Biochemist: The target is an AB hydrolase-1 domain-containing protein from Mycobacterium.

Its sequence: MADEIHFVEAHALRFAYLEDGSGPLVLSLHGFPDTPHTWDDLRPRLAAQGYRAVSPYMRGYHPSAIPAGDADQETLAGDPLALIEALGAREAVVIGHDWGASAAYGAAALGPDRVKKLFVVGIPHPAALKPTLKKLWGVRHFATYKLPGAAKRFARNDFAALPAI

The starting minibinder: MKVEKFKGTFSLYDVLLDALLLSPEEEELIKQGEPVYKEYDAGDEIYDVVAVKDEHGRIVVFIAEFPNQ

Structure prediction before any mutation:
């Protein structure tokens, strides 16, 4: 029953989502290309800690609605805020990976009273790079052939770099 | 900045849960403006965690994964 798909209307769209547990809301946002199943191992662990863990199919991912045209950054940032309200919560912890990190970050900026804590996954903070030459070496190597430029864009430009991810 | 290093067997989800369940002492440091840094050496992968206070007084946690050389 943990993989039962639920539906809610939010931000003028129908969103599908996976849910485990009850309690304070934790909203986990997948990236591109991905599905909410990327959080399947996390949701039960959050539930065991007394959280209500929700992973939506993001805008444009069946069985969530697939609206015509591209969504702008403000629309994507509004989706997590609308979902928090539609799910009956005043606030939530928001976790975002990849493009979901962009939506999470935007939501935290647009509706600061709705986002209790923010987790940005997959993009290092510059402060994490300073304490060790090993990490600097590893990031340089990683940026050379796997994810060139994403971390540099985030480090140079907090909000504007997120749309390019 | 508080710095901790761990070595063991853990996944990204273990790291996420640990960062979600910051101790009251860690949360207080962050609220006072002092970053918390953790490094998880899982063998094939290293996970870096940086927890900071943002301009709204909220805790923001950055988590990154690198291949371990």
């Amino acid at each position: 029953m943990a993989d039962e798909i639920h539906f809610v209307e939010a931000h003028a769209l129908r969103f599908a989502y996976l849910e485990d547990g009850s309690g304070p809301l934790v909203l986990s946002l997948h990236g591109f290309p991905d599905t909410p199943h990327t959080w399947d191992d996390l949701r039960p662990r959050l539930a065991a800690q007394g959280y209500r863990a929700v992973s939506p199919y993001m805008r444009g991912y069946h069985p969530s609605a697939i609206p015509a045209g591209d969504a702008d950054q403000e629309t994507l940032a509004g989706d997590p805020l609308a979902l928090i309200e539609a799910l009956g919560a005043r606030e939530a912890v928001v976790i975002g990976h990849d493009w979901g990190a962009s939506a999470a970050y935007g939501a935290a900026a647009l509706g600061p009273d709705r986002v209790k804590k923010l987790f940005v996954v997959g993009i290092p903070h510059p402060a994490a790079l300073k304490p060790t030459l090993k990490k600097l070496w590893g990031v340089r190597h990683f940026a050379t052939y796997k994810l060139p430029g994403a971390a540099k864009r985030f480090a140079r430009n907090d909000f504007a770099a997120l749309p390019a991810i | 900045m508080k710095v901790e290093k761990f070595k063991g067997t853990f996944s990204l989800y273990d790291v996420l849960l640990d960062a979600l369940l910051l101790s009251p002492e860690e949360e207080e440091l962050i609220k006072q403006g002092e970053p918390v840094y953790k490094e998880y050496d899982a063998g094939d992968e290293i996970y870096d965690v940086v927890a900071v206070k943002d301009e709204h007084g909220r805790i923001v946690v950055f988590i990154a994964e690198f291949p371990n050389q």

Structural biologist: Every structure and binding effect here is computed rather than measured.

Biochemist: True or false: the binder swap Ile63Tyr changes binding very little.

Structural biologist: False; predicted binding deteriorates sharply. Ile63, on the binder's fourth strand, makes backbone hydrogen bonds with target Val120 and Gly122. With tyrosine, no reliable complex emerges, perhaps because the ring cannot fit beside the paired strands. The starting design remains the incumbent, our best so far.

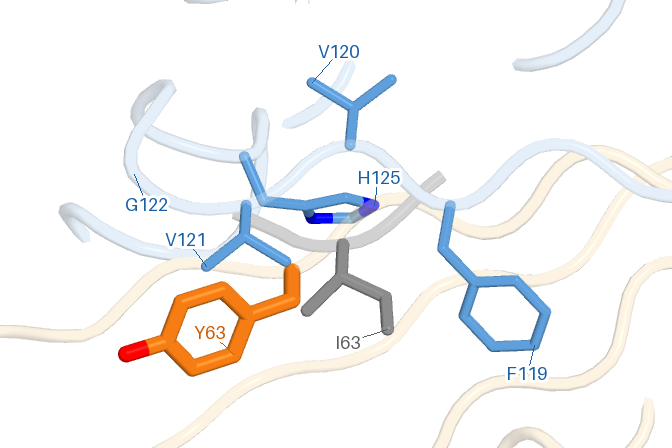
Ile63Tyr, with the old side chain gray, the new one orange, and target residues including Val120 and Gly122 blue. Only one of the repeated predictions is pictured each time, with dashes for its possible hydrogen bonds; only those that persist from model to model count as bonds in the text.

Biochemist: How does Phe66Tyr change affinity?

Structural biologist: The prediction leaves it about unchanged. Farther along that strand, phenylalanine only grazes target Pro124 and Leu129, and tyrosine finds no lasting partner, so little seems at stake. The incumbent stays.

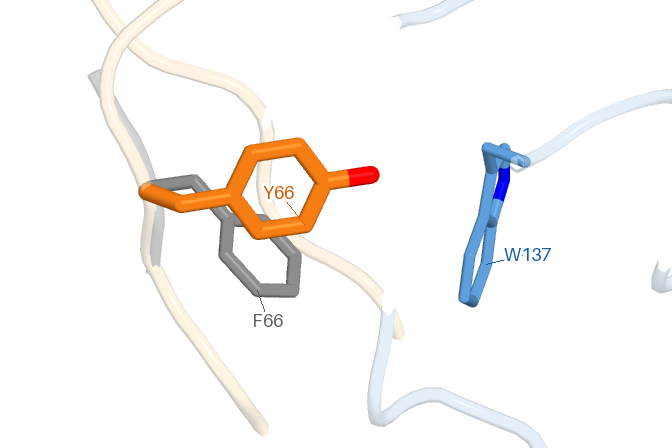
Phe66Tyr near target Trp137, with the old binder overlaid on the new pose.

Biochemist: Does Leu21Phe/Ile59Lys enhance binding?

Structural biologist: No, it reduces predicted binding, and is dropped. Binder loop residue 21 keeps target Gln49 and adds Tyr51. On the fourth strand, Lys59 retains backbone pairing with target Leu118 but sits against target Lys117, which loses its salt bridge to binder Glu27. Repulsion between the lysines is plausible, though neither swap is isolated.

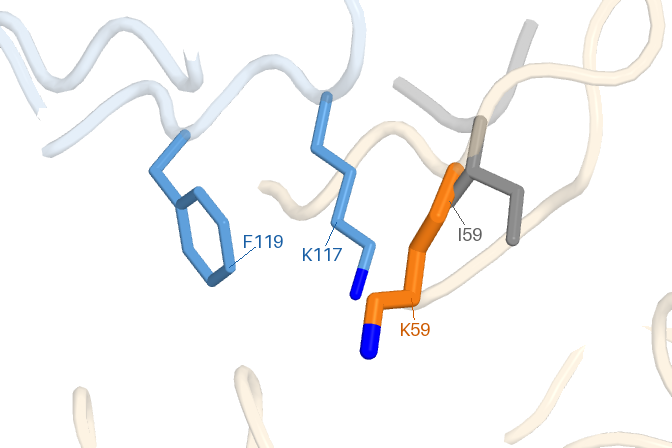
Ile59Lys with target Lys117 and Phe119.

Biochemist: Would Leu20Lys/Phe62Lys tighten or loosen the grip?

Structural biologist: Loosen it greatly, by prediction, so the incumbent stands. Leu20, in the binder's first helix, rests against target Tyr51, Val93 and Phe119, while strand residue Phe62 meets target Tyr105, Val120, His125 and Phe154. The variant has no convincing placement, probably because burying charges in these largely nonpolar patches is costly.

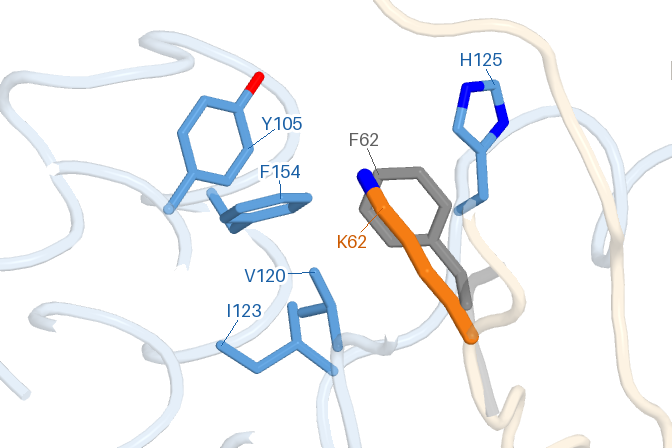
Phe62Lys overlaid on the earlier pose, with target Tyr105, Val120, His125 and Phe154.

Biochemist: Would Ala64Asn likely compromise the hold?

Structural biologist: Unlikely; the modelled hold tightens, making this the new incumbent. Alanine on the fourth strand leans on target Pro124, whereas asparagine only brushes Gly122 and Trp137 as the binder shifts. Those contacts don't explain the gain.

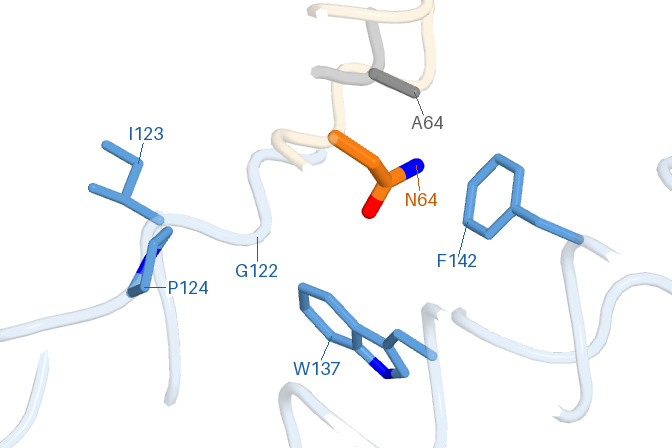
Ala64Asn with target Gly122, Pro124 and Trp137.

Biochemist: True or false: compared with that incumbent, Leu16Tyr/Phe62Ala changes binding very little.

Structural biologist: False; computed binding deteriorates badly, and the pair is discarded. Binder helix residue 16 trades target Ile95 and Phe119 for Trp39 and Leu42. Binder Phe62, which in the incumbent meets target Val120 and Phe159, shrinks to a methyl that scarcely reaches Val120. Lost packing and a crowded helix could both contribute.

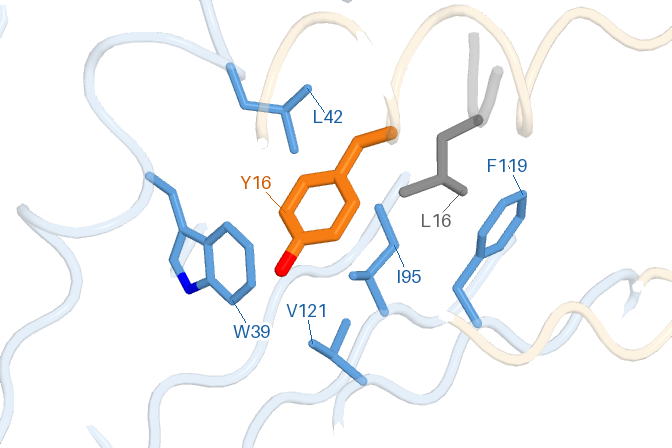
Leu16Tyr with target Trp39, Leu42, Ile95 and Phe119.

Biochemist: How does Leu16Ile/Phe66Tyr change affinity?

Structural biologist: It is predicted to raise it, and both swaps carry forward. Residue 16 leaves target Ile95, Phe119 and Val121 for Leu42; residue 66 keeps target Trp137 and exchanges Phe142 for Leu129. Binder Asn64 also gains a hydrogen bond to target Gly122's backbone. Phe66Tyr alone was neutral, which hints at isoleucine's branched shape, but that round preceded Ala64Asn.

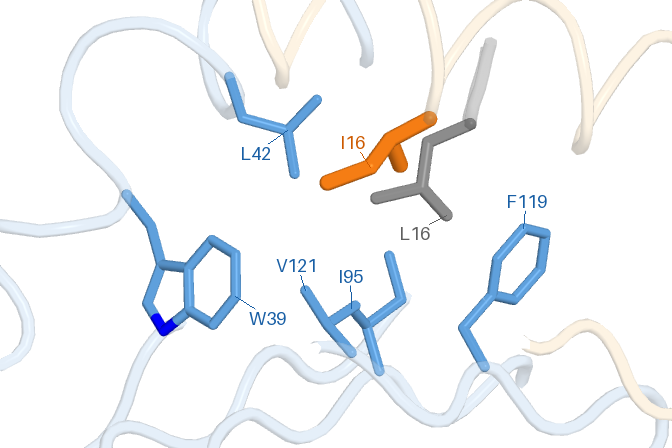
Leu16Ile with target Leu42, Ile95, Phe119 and Val121.

Biochemist: Does Tyr13Ser/Asp14Gln enhance binding?

Structural biologist: Yes, it enhances predicted binding and becomes the incumbent. In the first helix, Tyr13 lies across target Trp39, Asp41 and Leu42, hydrogen bonding to Thr38's backbone. Serine instead bonds to Asp41 and Leu42's backbone. Gln14 replaces a salt bridge to target Arg45 with a hydrogen bond, and binder Ile16 gains target Phe119. The pair may seat the helix better.

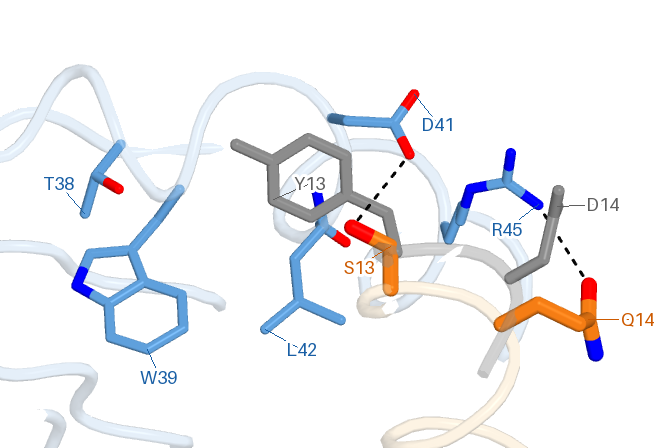
Tyr13Ser/Asp14Gln with target Asp41, Leu42 and Arg45.

Biochemist: Would Glu65Tyr tighten or loosen the grip?

Structural biologist: Neither, the prediction suggests, so it isn't kept. The strand's glutamate has no stable partner, while tyrosine hydrogen bonds to target His97. That bond may merely repay the cost of displacing water.

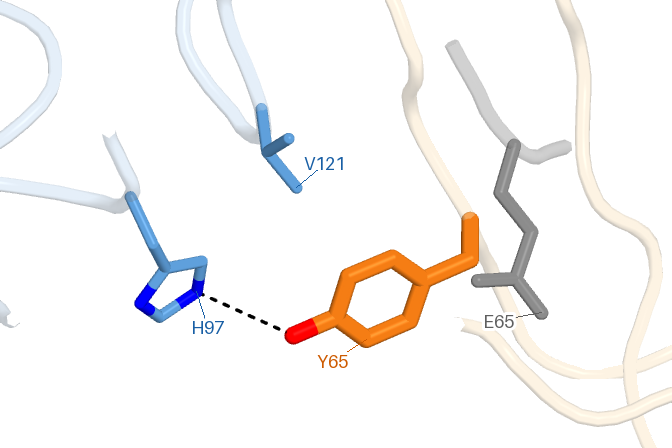
Glu65Tyr with target His97 and Val121.

Biochemist: Would Phe10Tyr/Val50Lys likely compromise the hold?

Structural biologist: Unlikely; the computed hold stays about the same, and the incumbent remains. Loop residue 10 has no steady partner either way. On the third strand, Val50 contacts target His125 and Ala127, whereas lysine just skims Leu136, so that packing seems dispensable.

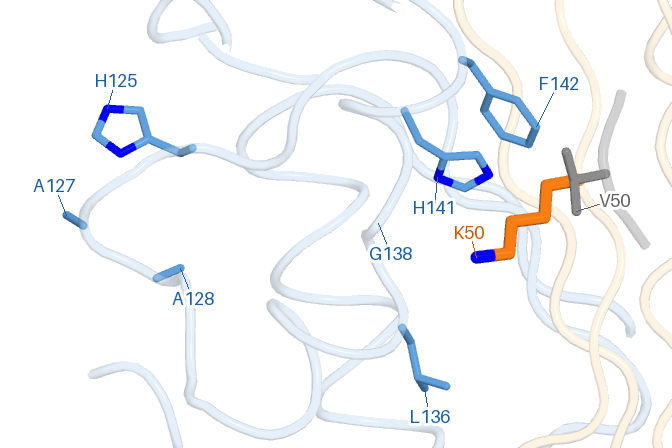
Val50Lys with target His125, Ala127 and Leu136.

Biochemist: True or false: Ser13Phe/Gln14Asp changes binding very little.

Structural biologist: False; predicted binding deteriorates, so neither swap stays. Asp14 restores the salt bridge to target Arg45, and phenylalanine covers target Trp39, Asp41 and Leu42, but serine's hydrogen bonds disappear. Apparently the added bulk and charge don't compensate.

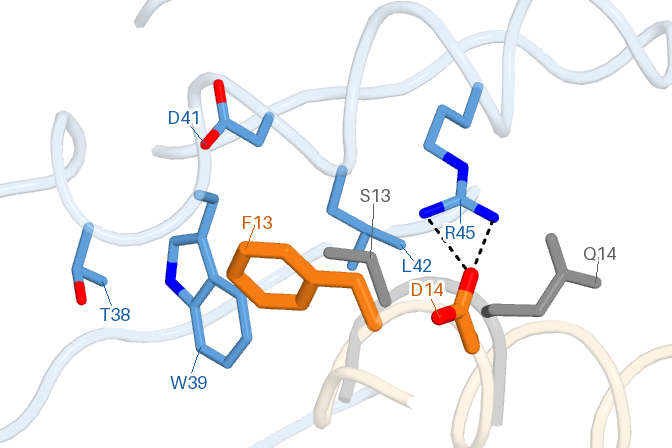
Ser13Phe/Gln14Asp with target Trp39, Asp41, Leu42 and Arg45.

Biochemist: How does Ser13Trp/Tyr66Leu change affinity?

Structural biologist: It is expected to lower it, leaving the incumbent in place. Tryptophan presses against target Asp41, Leu42 and Arg45 without serine's hydrogen bonds. Binder residue 66 now lacks lasting contacts as either tyrosine or leucine, making position 13 the likelier cause.

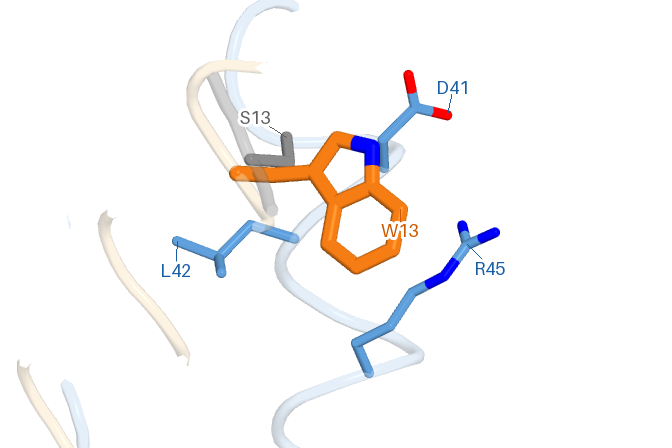
Ser13Trp with target Asp41, Leu42 and Arg45.

Biochemist: Does Lys38Phe/His56Tyr enhance binding?

Structural biologist: No, it reduces modelled binding and is set aside. Binder residue 38, previously unengaged on the second strand, reaches target Tyr145, while loop residue 56 keeps target Pro112. The binder shifts, gaining contacts near its N-terminus, but its Ser13 loses the bond to target Asp41 and its Leu17 leaves target Gln49. Those losses may outweigh the gains.

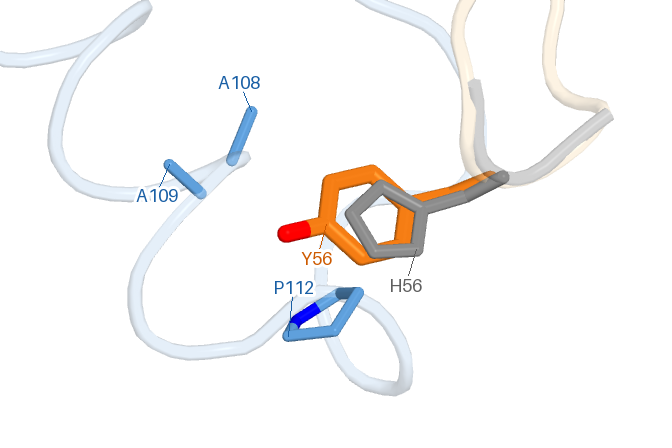
His56Tyr near target Pro112, with the old binder overlaid on the new pose.

Biochemist: Would Glu55Asp tighten or loosen the grip?

Structural biologist: Neither, by prediction. Neither acid at this loop position steadily engages the target, so shortening it seems immaterial. The incumbent keeps glutamate.

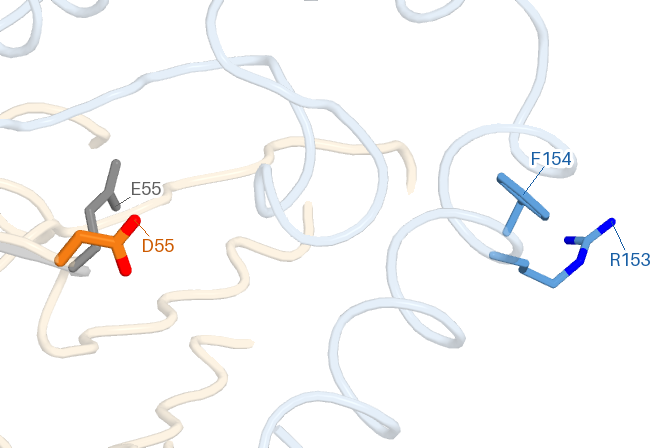
Glu55Asp with target Arg153 and Phe154.

Biochemist: Would Lys38Phe/Gln69Asn likely compromise the hold?

Structural biologist: Yes, the predicted hold weakens, and the pair is dropped. Phe38 only grazes target Ala143, and the binder's terminal residue 69 stays free. Again the helix loses its bond to target Asp41 and Leu17's contact with target Gln49. Both rounds containing Lys38Phe share this pattern, implicating it without isolating it.

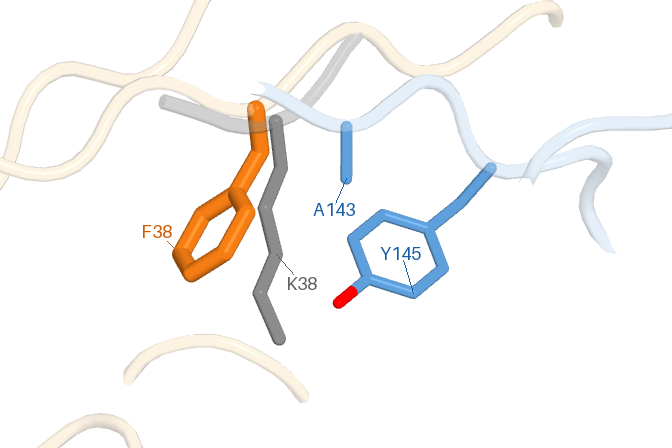
Lys38Phe near target Ala143 and Tyr145, with the old binder overlaid on the new pose.

Biochemist: True or false: Leu20Ala/Arg58Asp changes binding very little.

Structural biologist: False; computed binding deteriorates severely. Ala20 keeps target Phe119 and gains a backbone hydrogen bond to Lys117, but loses Tyr51 and Val93. Arg58, on the fourth strand, hydrogen bonds to the backbones of target Ala108, Pro112 and Val115; aspartate cannot donate such bonds and hardly reaches Pro112. Either loss could be costly, and the incumbent stands.

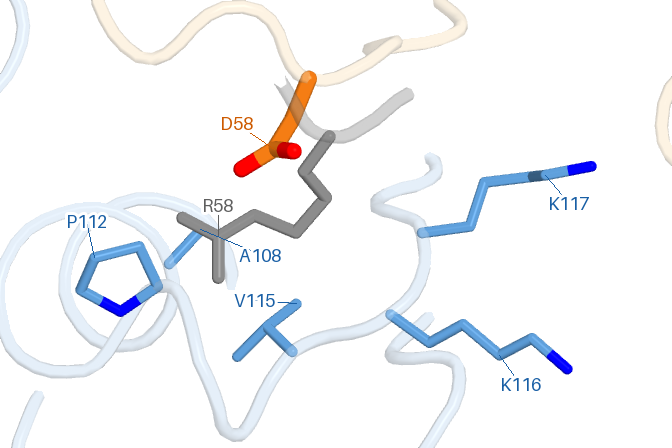
Arg58Asp with target Ala108, Pro112 and Val115.

Biochemist: Which design is best overall?

Structural biologist: The one carrying Tyr13Ser/Asp14Gln/Leu16Ile/Ala64Asn/Phe66Tyr. It is predicted to bind far better than the start, with a confidently modelled interface.

Its sequence: MKVEKFKGTFSLSQVILDALLLSPEEEELIKQGEPVYKEYDAGDEIYDVVAVKDEHGRIVVFINEYPNQ

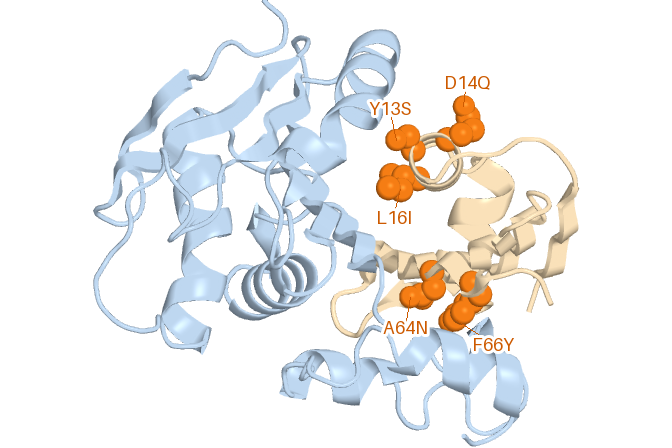
The final complex, with the target pale blue, the binder pale orange and side chains changed from the start as orange spheres.

Biochemist: What does this target want from a binder?

Structural biologist: The predictions favor a paired strand beside a snug helix. Binder Ile59, Val61 and Ile63 pair with the backbones of target Leu118, Val120 and Gly122. Around them, the favored strand has arginine at 58 donating hydrogen bonds, phenylalanine at 62 against target Val120 and His125, and asparagine at 64 bonding to the backbones of target Gly122 and Ile123.

On the helix, they favor aliphatic Ile16 and Leu20 around target Phe119, with small, polar Ser13 and neutral Gln14 facing target Asp41 and Arg45. Binder positions 10, 50, 55, 65 and 66 look more tolerant.

They disfavor tyrosine at 63. On the less certain evidence of paired swaps, they also disfavor aromatics at 13, 16 and 38, lysine at 59 beside target Lys117, aspartate at 58, and shrinking or charging positions 20 and 62.